Engineer: The target is an AcrR family transcriptional regulator from Moryella indoligenes: MPSERFFKLAKEKQERILRAGFHEFCRVSVADASINSIIREADISRGSFYTYFEDKMDLLRHIMTKFMKQYEDSVLDFLRQSGGDIFLCARMLYGHCHREFRTEDGLRFMRNIFSDAELMQEMTQSCDAGGYNEMQRRGRAFCARVYQELDHRNYSVDEEQLMYLLPMVFTSTIRCAAIAANCPERVEEVQRNLRHELEILKYGVLRREDREVAEQ

The starting binder is a nanobody: QVQLQESGGGLVQAGGSLRLSCAASGGTISDYVMGWFRQAPGKEREFVAASLDDDGLTYYADSVRGRFTISRDNAKNTVYLEMNSLKPEDTAVYYCAAGKPFFFAYRDESGYDFWGQGTQVTVSS

Predicted starting complex, target first:
Amino acid sequence: MPSERFFKLAKEKQERILRAGFHEFCRVSVADASINSIIREADISRGSFYTYFEDKMDLLRHIMTKFMKQYEDSVLDFLRQSGGDIFLCARMLYGHCHREFRTEDGLRFMRNIFSDAELMQEMTQSCDAGGYNEMQRRGRAFCARVYQELDHRNYSVDEEQLMYLLPMVFTSTIRCAAIAANCPERVEEVQRNLRHELEILKYGVLRREDREVAEQ
Amino acid sequence: QVQLQESGGGLVQAGGSLRLSCAASGGTISDYVMGWFRQAPGKEREFVAASLDDDGLTYYADSVRGRFTISRDNAKNTVYLEMNSLKPEDTAVYYCAAGKPFFFAYRDESGYDFWGQGTQVTVSS
Repeated sequence: MPSERFFKLAKEKQERILRAGFHEFCRVSVADASINSIIREADISRGSFYTYFEDKMDLLRHIMTKFMKQYEDSVLDFLRQSGGDIFLCARMLYGHCHREFRTEDGLRFMRNIFSDAELMQEMTQSCDAGGYNEMQRRGRAFCARVYQELDHRNYSVDEEQLMYLLPMVFTSTIRCAAIAANCPERVEEVQRNLRHELEILKYGVLRREDREVAEQ
Repeated sequence: QVQLQESGGGLVQAGGSLRLSCAASGGTISDYVMGWFRQAPGKEREFVAASLDDDGLTYYADSVRGRFTISRDNAKNTVYLEMNSLKPEDTAVYYCAAGKPFFFAYRDESGYDFWGQGTQVTVSS
């Protein structure tokens, strides 16, 4: 977690530091990432860096937290544009992520962060009860925001059910976009697979009450 | 290398409408995420709207949603902000921006590399 001193910096300086970190994590693997390269680009001292962050992993986690917040806001934007249709929202998200992951920086970042199995294990921190509780709290807050914007006329899912549906829809969508970007020859296959997955999830969210008939 | 020039600002009564234009040169707007930001006196610059690409994906700050519309005209290399139902709190200098923000950073000024000089919008009571 960045220090209070970091959050008291002018917004432009905070952004300059995060951008320098992001560029370095795009350039090389996280293991090879250099604090010296980051502080040089950010125009700060090494001492200042350690007053803001414990280490480069603390910086990386904060960059990822900022990206997650921006991602959540964008999902809500797509949801509103789709009239609360979570599955149309997923298609919009796929298109956007596919374009982002095809960029040079997108491919590099994907390769350096998501291909590193040891890093992915450390980031999940499944053994850390504090980290697990925070991740669960964040997921519930996001779910509550999605639930407020969901098209409840067409989708009968309640808020607790939505906590399970969201990961199925959006994580699979992002994963498919990443595969398509990394393996362009598989784009048509990946799009077809995602379509089938979304169709299965969509019909599982329809209320059975809408199908009650006069058989009574 | 991309240069942006805003126009269309001015004085308008509350409830009125304005259309801002942002003409681009030295680059093609279809290569960029195009955004509008604004800065009221004594306040930090804030996000207003963004157009991500030709797929029609657009985003708005909550304060302007339903009242403002961002659009593109690729033939004129120009992006627009149509502002309807204007309120006194919409008074600000409006800036056009272009960039290639990574992920979902289109709401963040750091995602934009090129900025116009701004155009003043004043909404009177």

Numbering runs sequentially along each chain. How does the binder sit?

Analyst: All structures and binding effects here are computed predictions, not measurements. In CDR3, Phe102 and Phe104 rest against largely hydrophobic patches on the target's helices. CDR2 lies near target Phe78, His96 and Arg99, and the framework adds salt bridges.

Engineer: One mutant puts tryptophan in place of Tyr59, which touches target Asp77 and Phe78, and isoleucine in place of Phe104, which touches target Tyr71, Leu93 and Cys97, among others. What's the predicted verdict?

Analyst: Unfavorable: far weaker binding, with no reliable pose. Branched isoleucine may fit the ring's site poorly, but either replacement could be responsible.

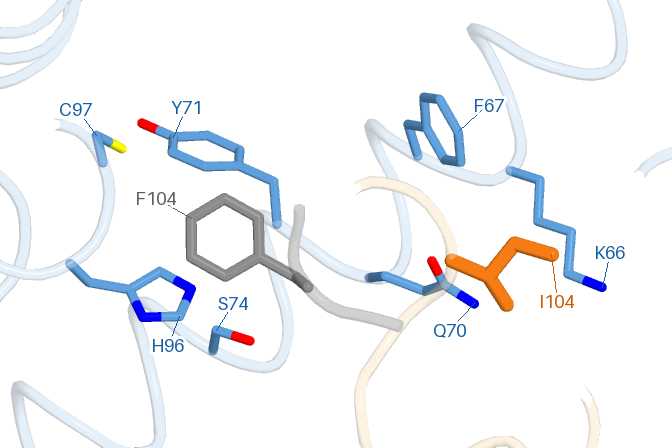
Isoleucine (orange) in place of Phe104 (gray), overlaid on the earlier pose, with target residues including Tyr71 and Cys97 in blue. Dashes in these pictures mark polar contacts in a single prediction; the text counts only contacts that most of the models share.

Engineer: Phe103 touches target Phe101, and its backbone hydrogen-bonds to target His96 and Glu100. Does leucine in its place weaken binding?

Analyst: No, predicted binding is stronger, making this the current lead. Leucine keeps those contacts and also rests against Glu100, perhaps fitting this pose more snugly.

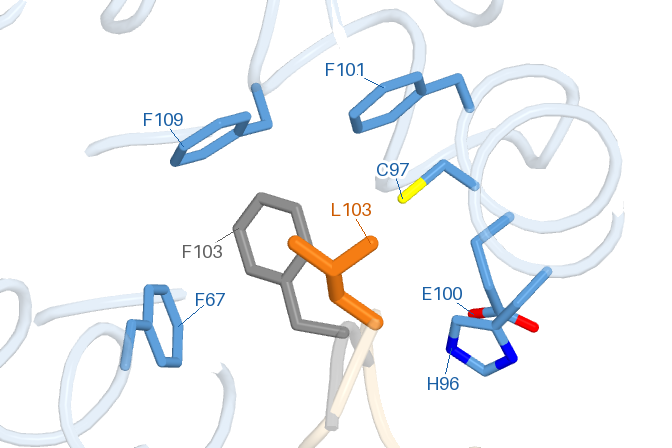
Leucine in place of Phe103, with target His96, Glu100 and Phe101.

Engineer: Leu52 in CDR2 touches target His96. Is the mutant with tyrosine in its place predicted to be the better binder?

Analyst: Yes, predicted better, and it becomes the current lead. The ring lies against target His96 and Arg99 and hydrogen-bonds to Glu100. That polar bond may outweigh the salt bridge binder Asp53 loses.

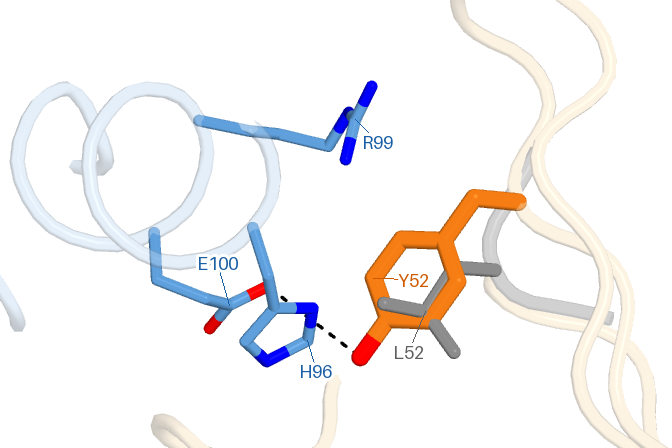
Tyrosine in place of Leu52, with target His96, Arg99 and Glu100.

Engineer: Tyr106 hydrogen-bonds to target Ser74 and touches His96. Does leucine in its place improve binding?

Analyst: No, predicted binding is far worse. Leucine holds no lasting contact, probably because it lacks tyrosine's reach and hydroxyl.

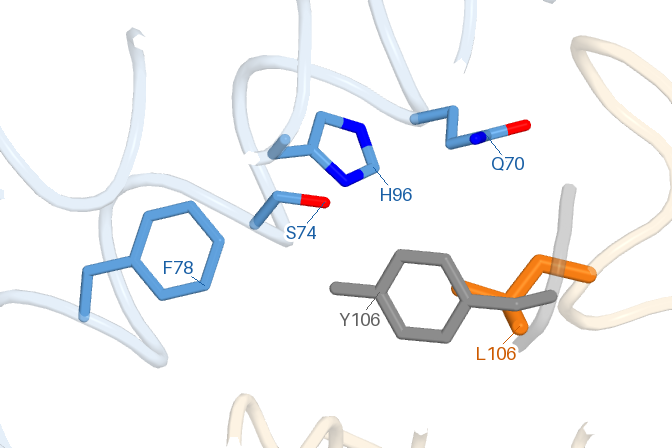
Leucine in place of Tyr106, with target Ser74 and His96.

Engineer: What's the verdict on histidine in place of Asp108, which hydrogen-bonds to target Gln70?

Analyst: Indifferent: no real predicted change, so aspartate stays. Histidine leans on Gln70 instead, apparently an even trade.

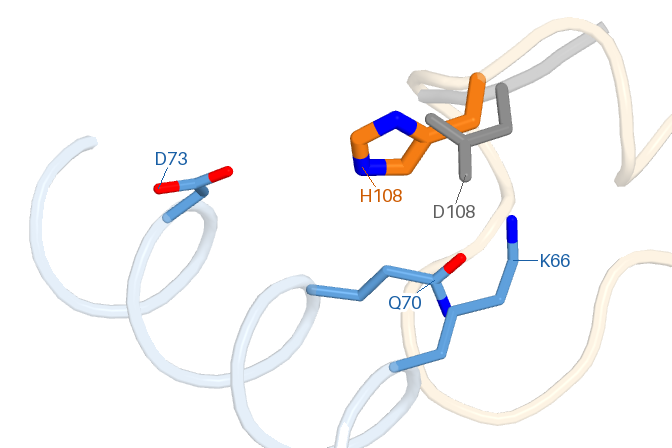
Histidine in place of Asp108, with target Lys66, Gln70 and Asp73.

Engineer: Does aspartate in place of Tyr52, which contacts target His96, Arg99 and Glu100, make a weaker binder?

Analyst: No, modelled binding is about unchanged, and tyrosine stays. Aspartate forms a salt bridge with target Arg99, suggesting that one polar link can stand in for another.

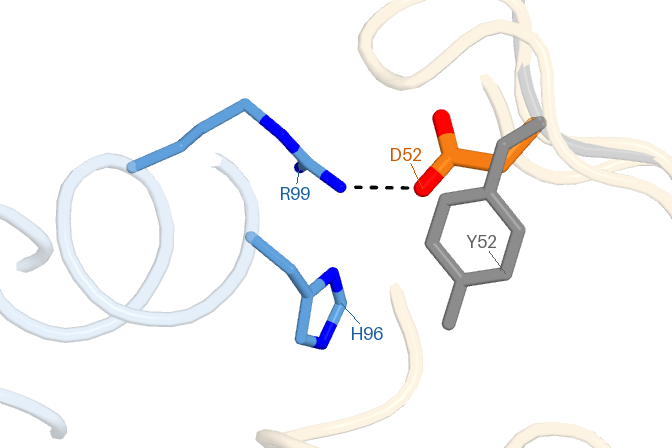
Aspartate in place of Tyr52, with the old binder overlaid on the new pose beside target His96 and Arg99.

Engineer: Take phenylalanine in place of Leu103, which contacts target His96, Glu100 and Phe101, together with asparagine in place of Asp108, which bonds to target Gln70. Is this mutant predicted to bind better?

Analyst: Yes, predicted better, and both enter the current lead. Phe103 meets target Phe67, Phe101 and Phe114, while Asn108 keeps the hydrogen bond without the charge. Either could help, and since leucine was favored earlier, the ring alone cannot be credited.

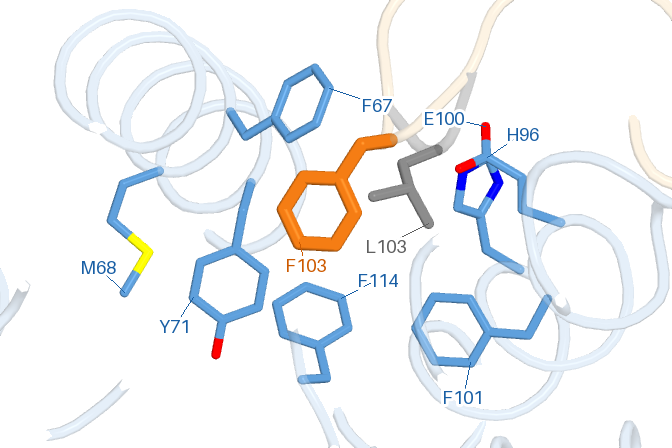
Phenylalanine in place of Leu103, with target Phe67, Phe101 and Phe114.

Engineer: Ala105 only grazes target Gln70 and Glu100. Does serine in its place improve binding?

Analyst: No, it makes predicted binding worse. Serine merely brushes Gln70, and binder Asp55 loses a salt bridge to target Arg102. The local contacts offer no clear cause.

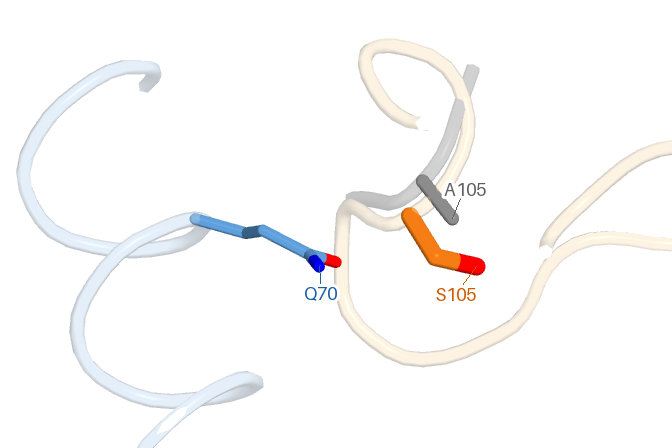
Serine in place of Ala105, with target Gln70.

Engineer: Ser110 touches target Glu15, and its backbone bonds to target Arg19. What's the verdict on tyrosine in its place?

Analyst: Favorable: stronger predicted binding, so it joins the current lead. The backbone bond goes, but the ring spreads over target Lys11, Glu12 and Glu15, probably burying more of that helix.

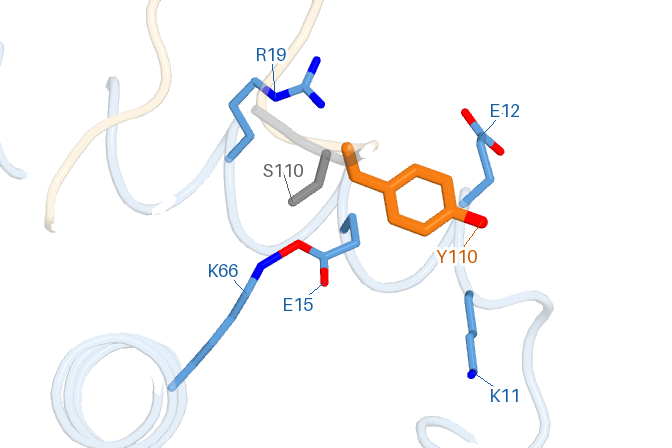
Tyrosine in place of Ser110, with target Lys11, Glu12 and Glu15.

Engineer: Tyr52 now touches target His96 and bonds to Glu100. Does tryptophan in its place weaken binding?

Analyst: Yes, it is predicted weaker. Tryptophan covers target His96, Arg99 and Glu100 without the hydrogen bond. Given the leucine and aspartate results, a polar link seems to matter more than bulk.

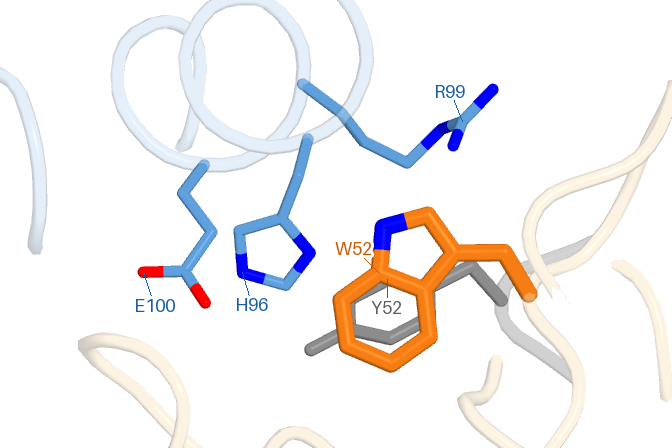
Tryptophan in place of Tyr52, with target His96, Arg99 and Glu100.

Engineer: Arg107 hydrogen-bonds to target Ser74 and forms a salt bridge with Asp77. Is tyrosine in its place predicted to be better?

Analyst: No, predicted far worse, and no dependable pose emerges. Neutral tyrosine cannot supply the charge pairing, which probably anchors the loop.

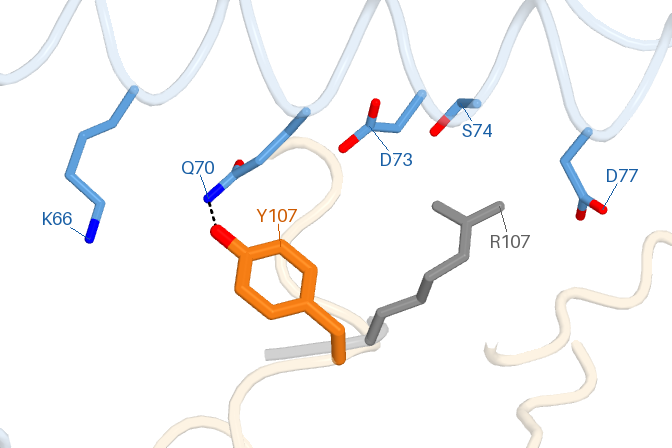
Tyrosine in place of Arg107, with target Ser74 and Asp77.

Engineer: Asp55 now just skims target Arg99 and Arg102. Does leucine in its place improve binding?

Analyst: No, it's predicted to be roughly neutral and is not kept. Leucine finds no steady partner, suggesting a peripheral position.

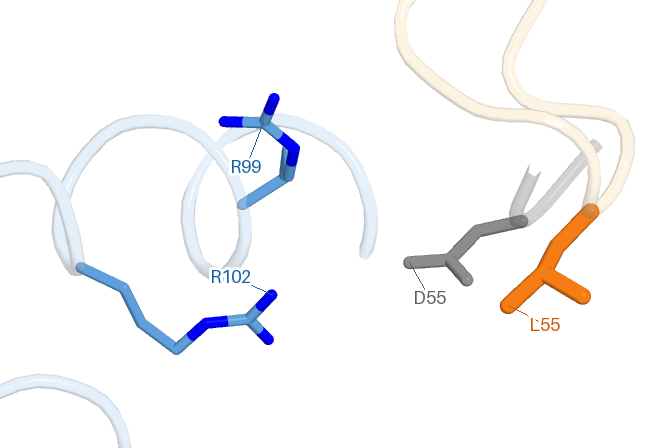
Leucine in place of Asp55, with target Arg99 and Arg102.

Engineer: With Tyr110 present, what's the verdict on serine in place of Ala105, which still grazes target Gln70 and Glu100?

Analyst: Unfavorable: weaker predicted binding again. Serine hardly reaches Gln70, while binder Phe102 loses target Asp105 and binder Phe103 loses target Phe109. A hydroxyl here may unsettle the loop.

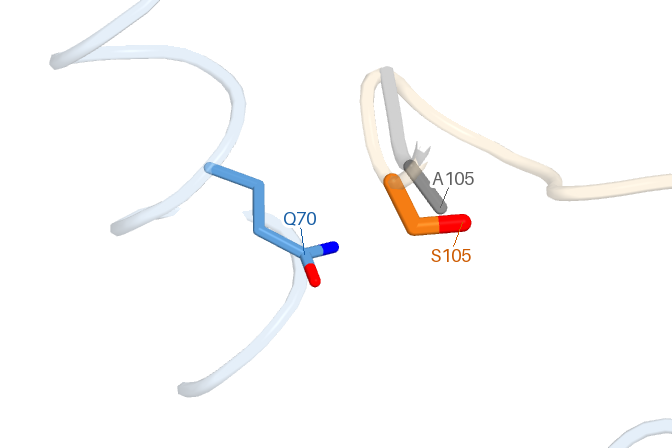
Serine in place of Ala105, beside target Gln70.

Engineer: Phe104 sits among target Gln70, Tyr71, Ser74, Leu93, His96 and Cys97. Does tyrosine in its place make a weaker binder?

Analyst: Yes, far weaker in the prediction. The ring now touches target Glu100 but loses Tyr71, Ser74 and Leu93, and the backbone bond to Glu100 goes. The pocket probably cannot accommodate the hydroxyl.

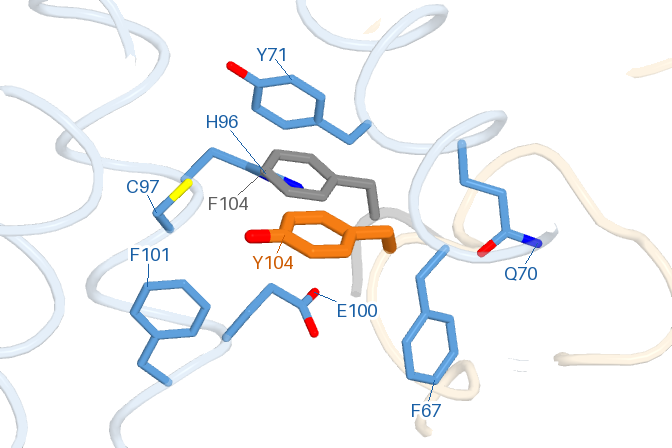
Tyrosine in place of Phe104, with target Tyr71, His96, Cys97 and Glu100.

Engineer: Asp113 forms a salt bridge with target Arg19. Is alanine in its place predicted to bind better?

Analyst: No, predicted comparable, so aspartate stays. Alanine makes no lasting contact, suggesting the bridge adds little, as is common for exposed charge pairs.

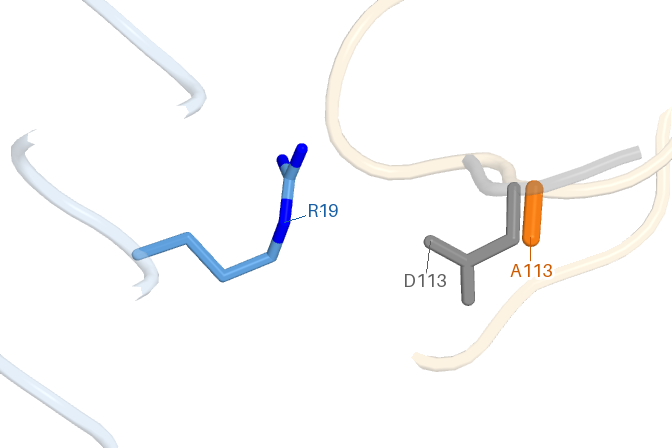
Alanine in place of Asp113, with target Arg19.

Engineer: Does glycine in place of Asp55, at the fringe of target Arg99 and Arg102, improve binding?

Analyst: No, the computed effect is roughly neutral, and the current lead stands. Glycine has no firm contact, so this side chain again looks dispensable.

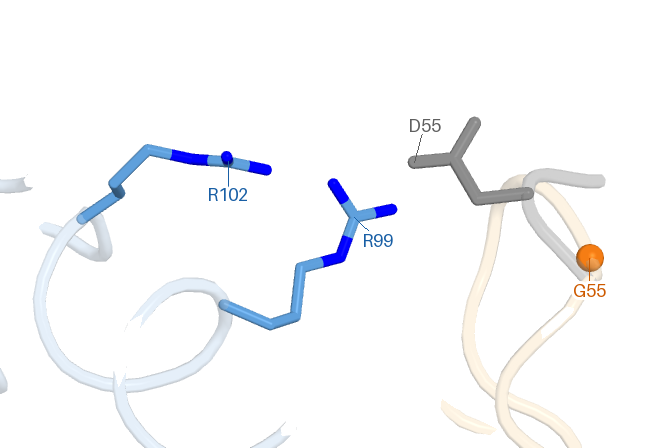
Glycine in place of Asp55, with target Arg99 and Arg102.

Engineer: Phe103 now rests on target Phe67 and Phe109, with backbone bonds to Gln70 and Glu100. What's the verdict on arginine in its place?

Analyst: Unfavorable: far weaker predicted binding. Arginine loses those contacts and ends up near the like charge of target Arg19. A site that accepts leucine or phenylalanine probably needs a hydrophobic occupant.

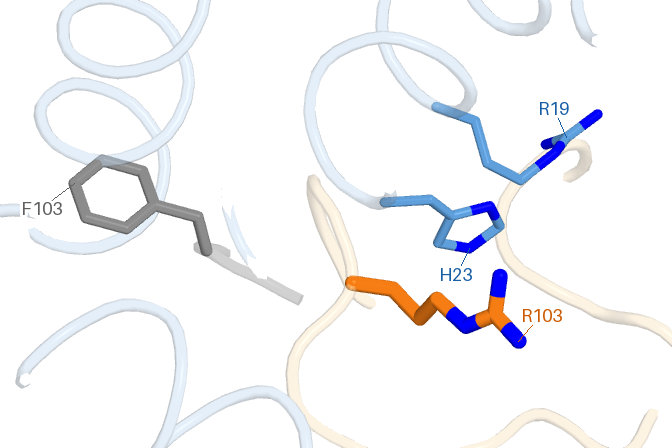
Arginine in place of Phe103, with the old binder overlaid on the new pose beside target Arg19 and His23.

Engineer: Which design is best overall?

Analyst: The one with tyrosine in place of Leu52, asparagine in place of Asp108 and tyrosine in place of Ser110. It is predicted to bind far better than the start, with a confidently modelled interface: QVQLQESGGGLVQAGGSLRLSCAASGGTISDYVMGWFRQAPGKEREFVAASYDDDGLTYYADSVRGRFTISRDNAKNTVYLEMNSLKPEDTAVYYCAAGKPFFFAYRNEYGYDFWGQGTQVTVSS

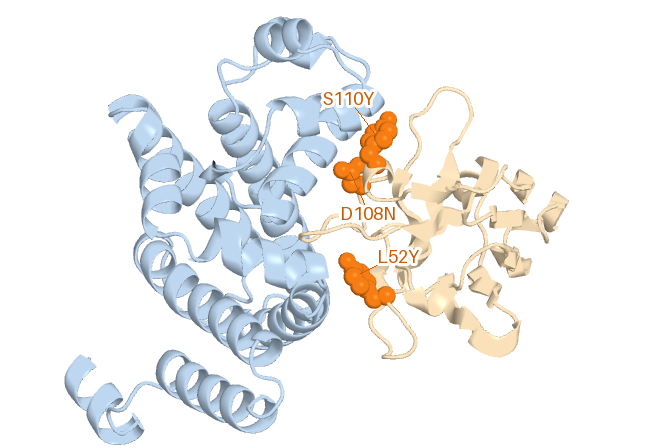
The final complex, with the target pale blue, the binder pale orange and the replacements Tyr52, Asn108 and Tyr110 as orange spheres.

Engineer: What does this target want from a binder?

Analyst: The predictions favor a hydrophobic CDR3 core: phenylalanine at 104, phenylalanine or leucine at 103, and Phe102, whose role rests on contacts alone. Beside it, they favor Tyr106 bonding to target Ser74 and Arg107 pairing with target Asp77. Further out, they prefer a side chain at 52 that bonds to target Glu100 or Arg99, and tyrosine at 110. Asn108 is compatible, though its own contribution is unresolved, and binder positions 55 and 113 look tolerant.

They argue against positive charge at 103, an added hydroxyl at 104 or 105, bulk without a polar bond at 52, and giving up the tyrosine at 106 or the arginine at 107.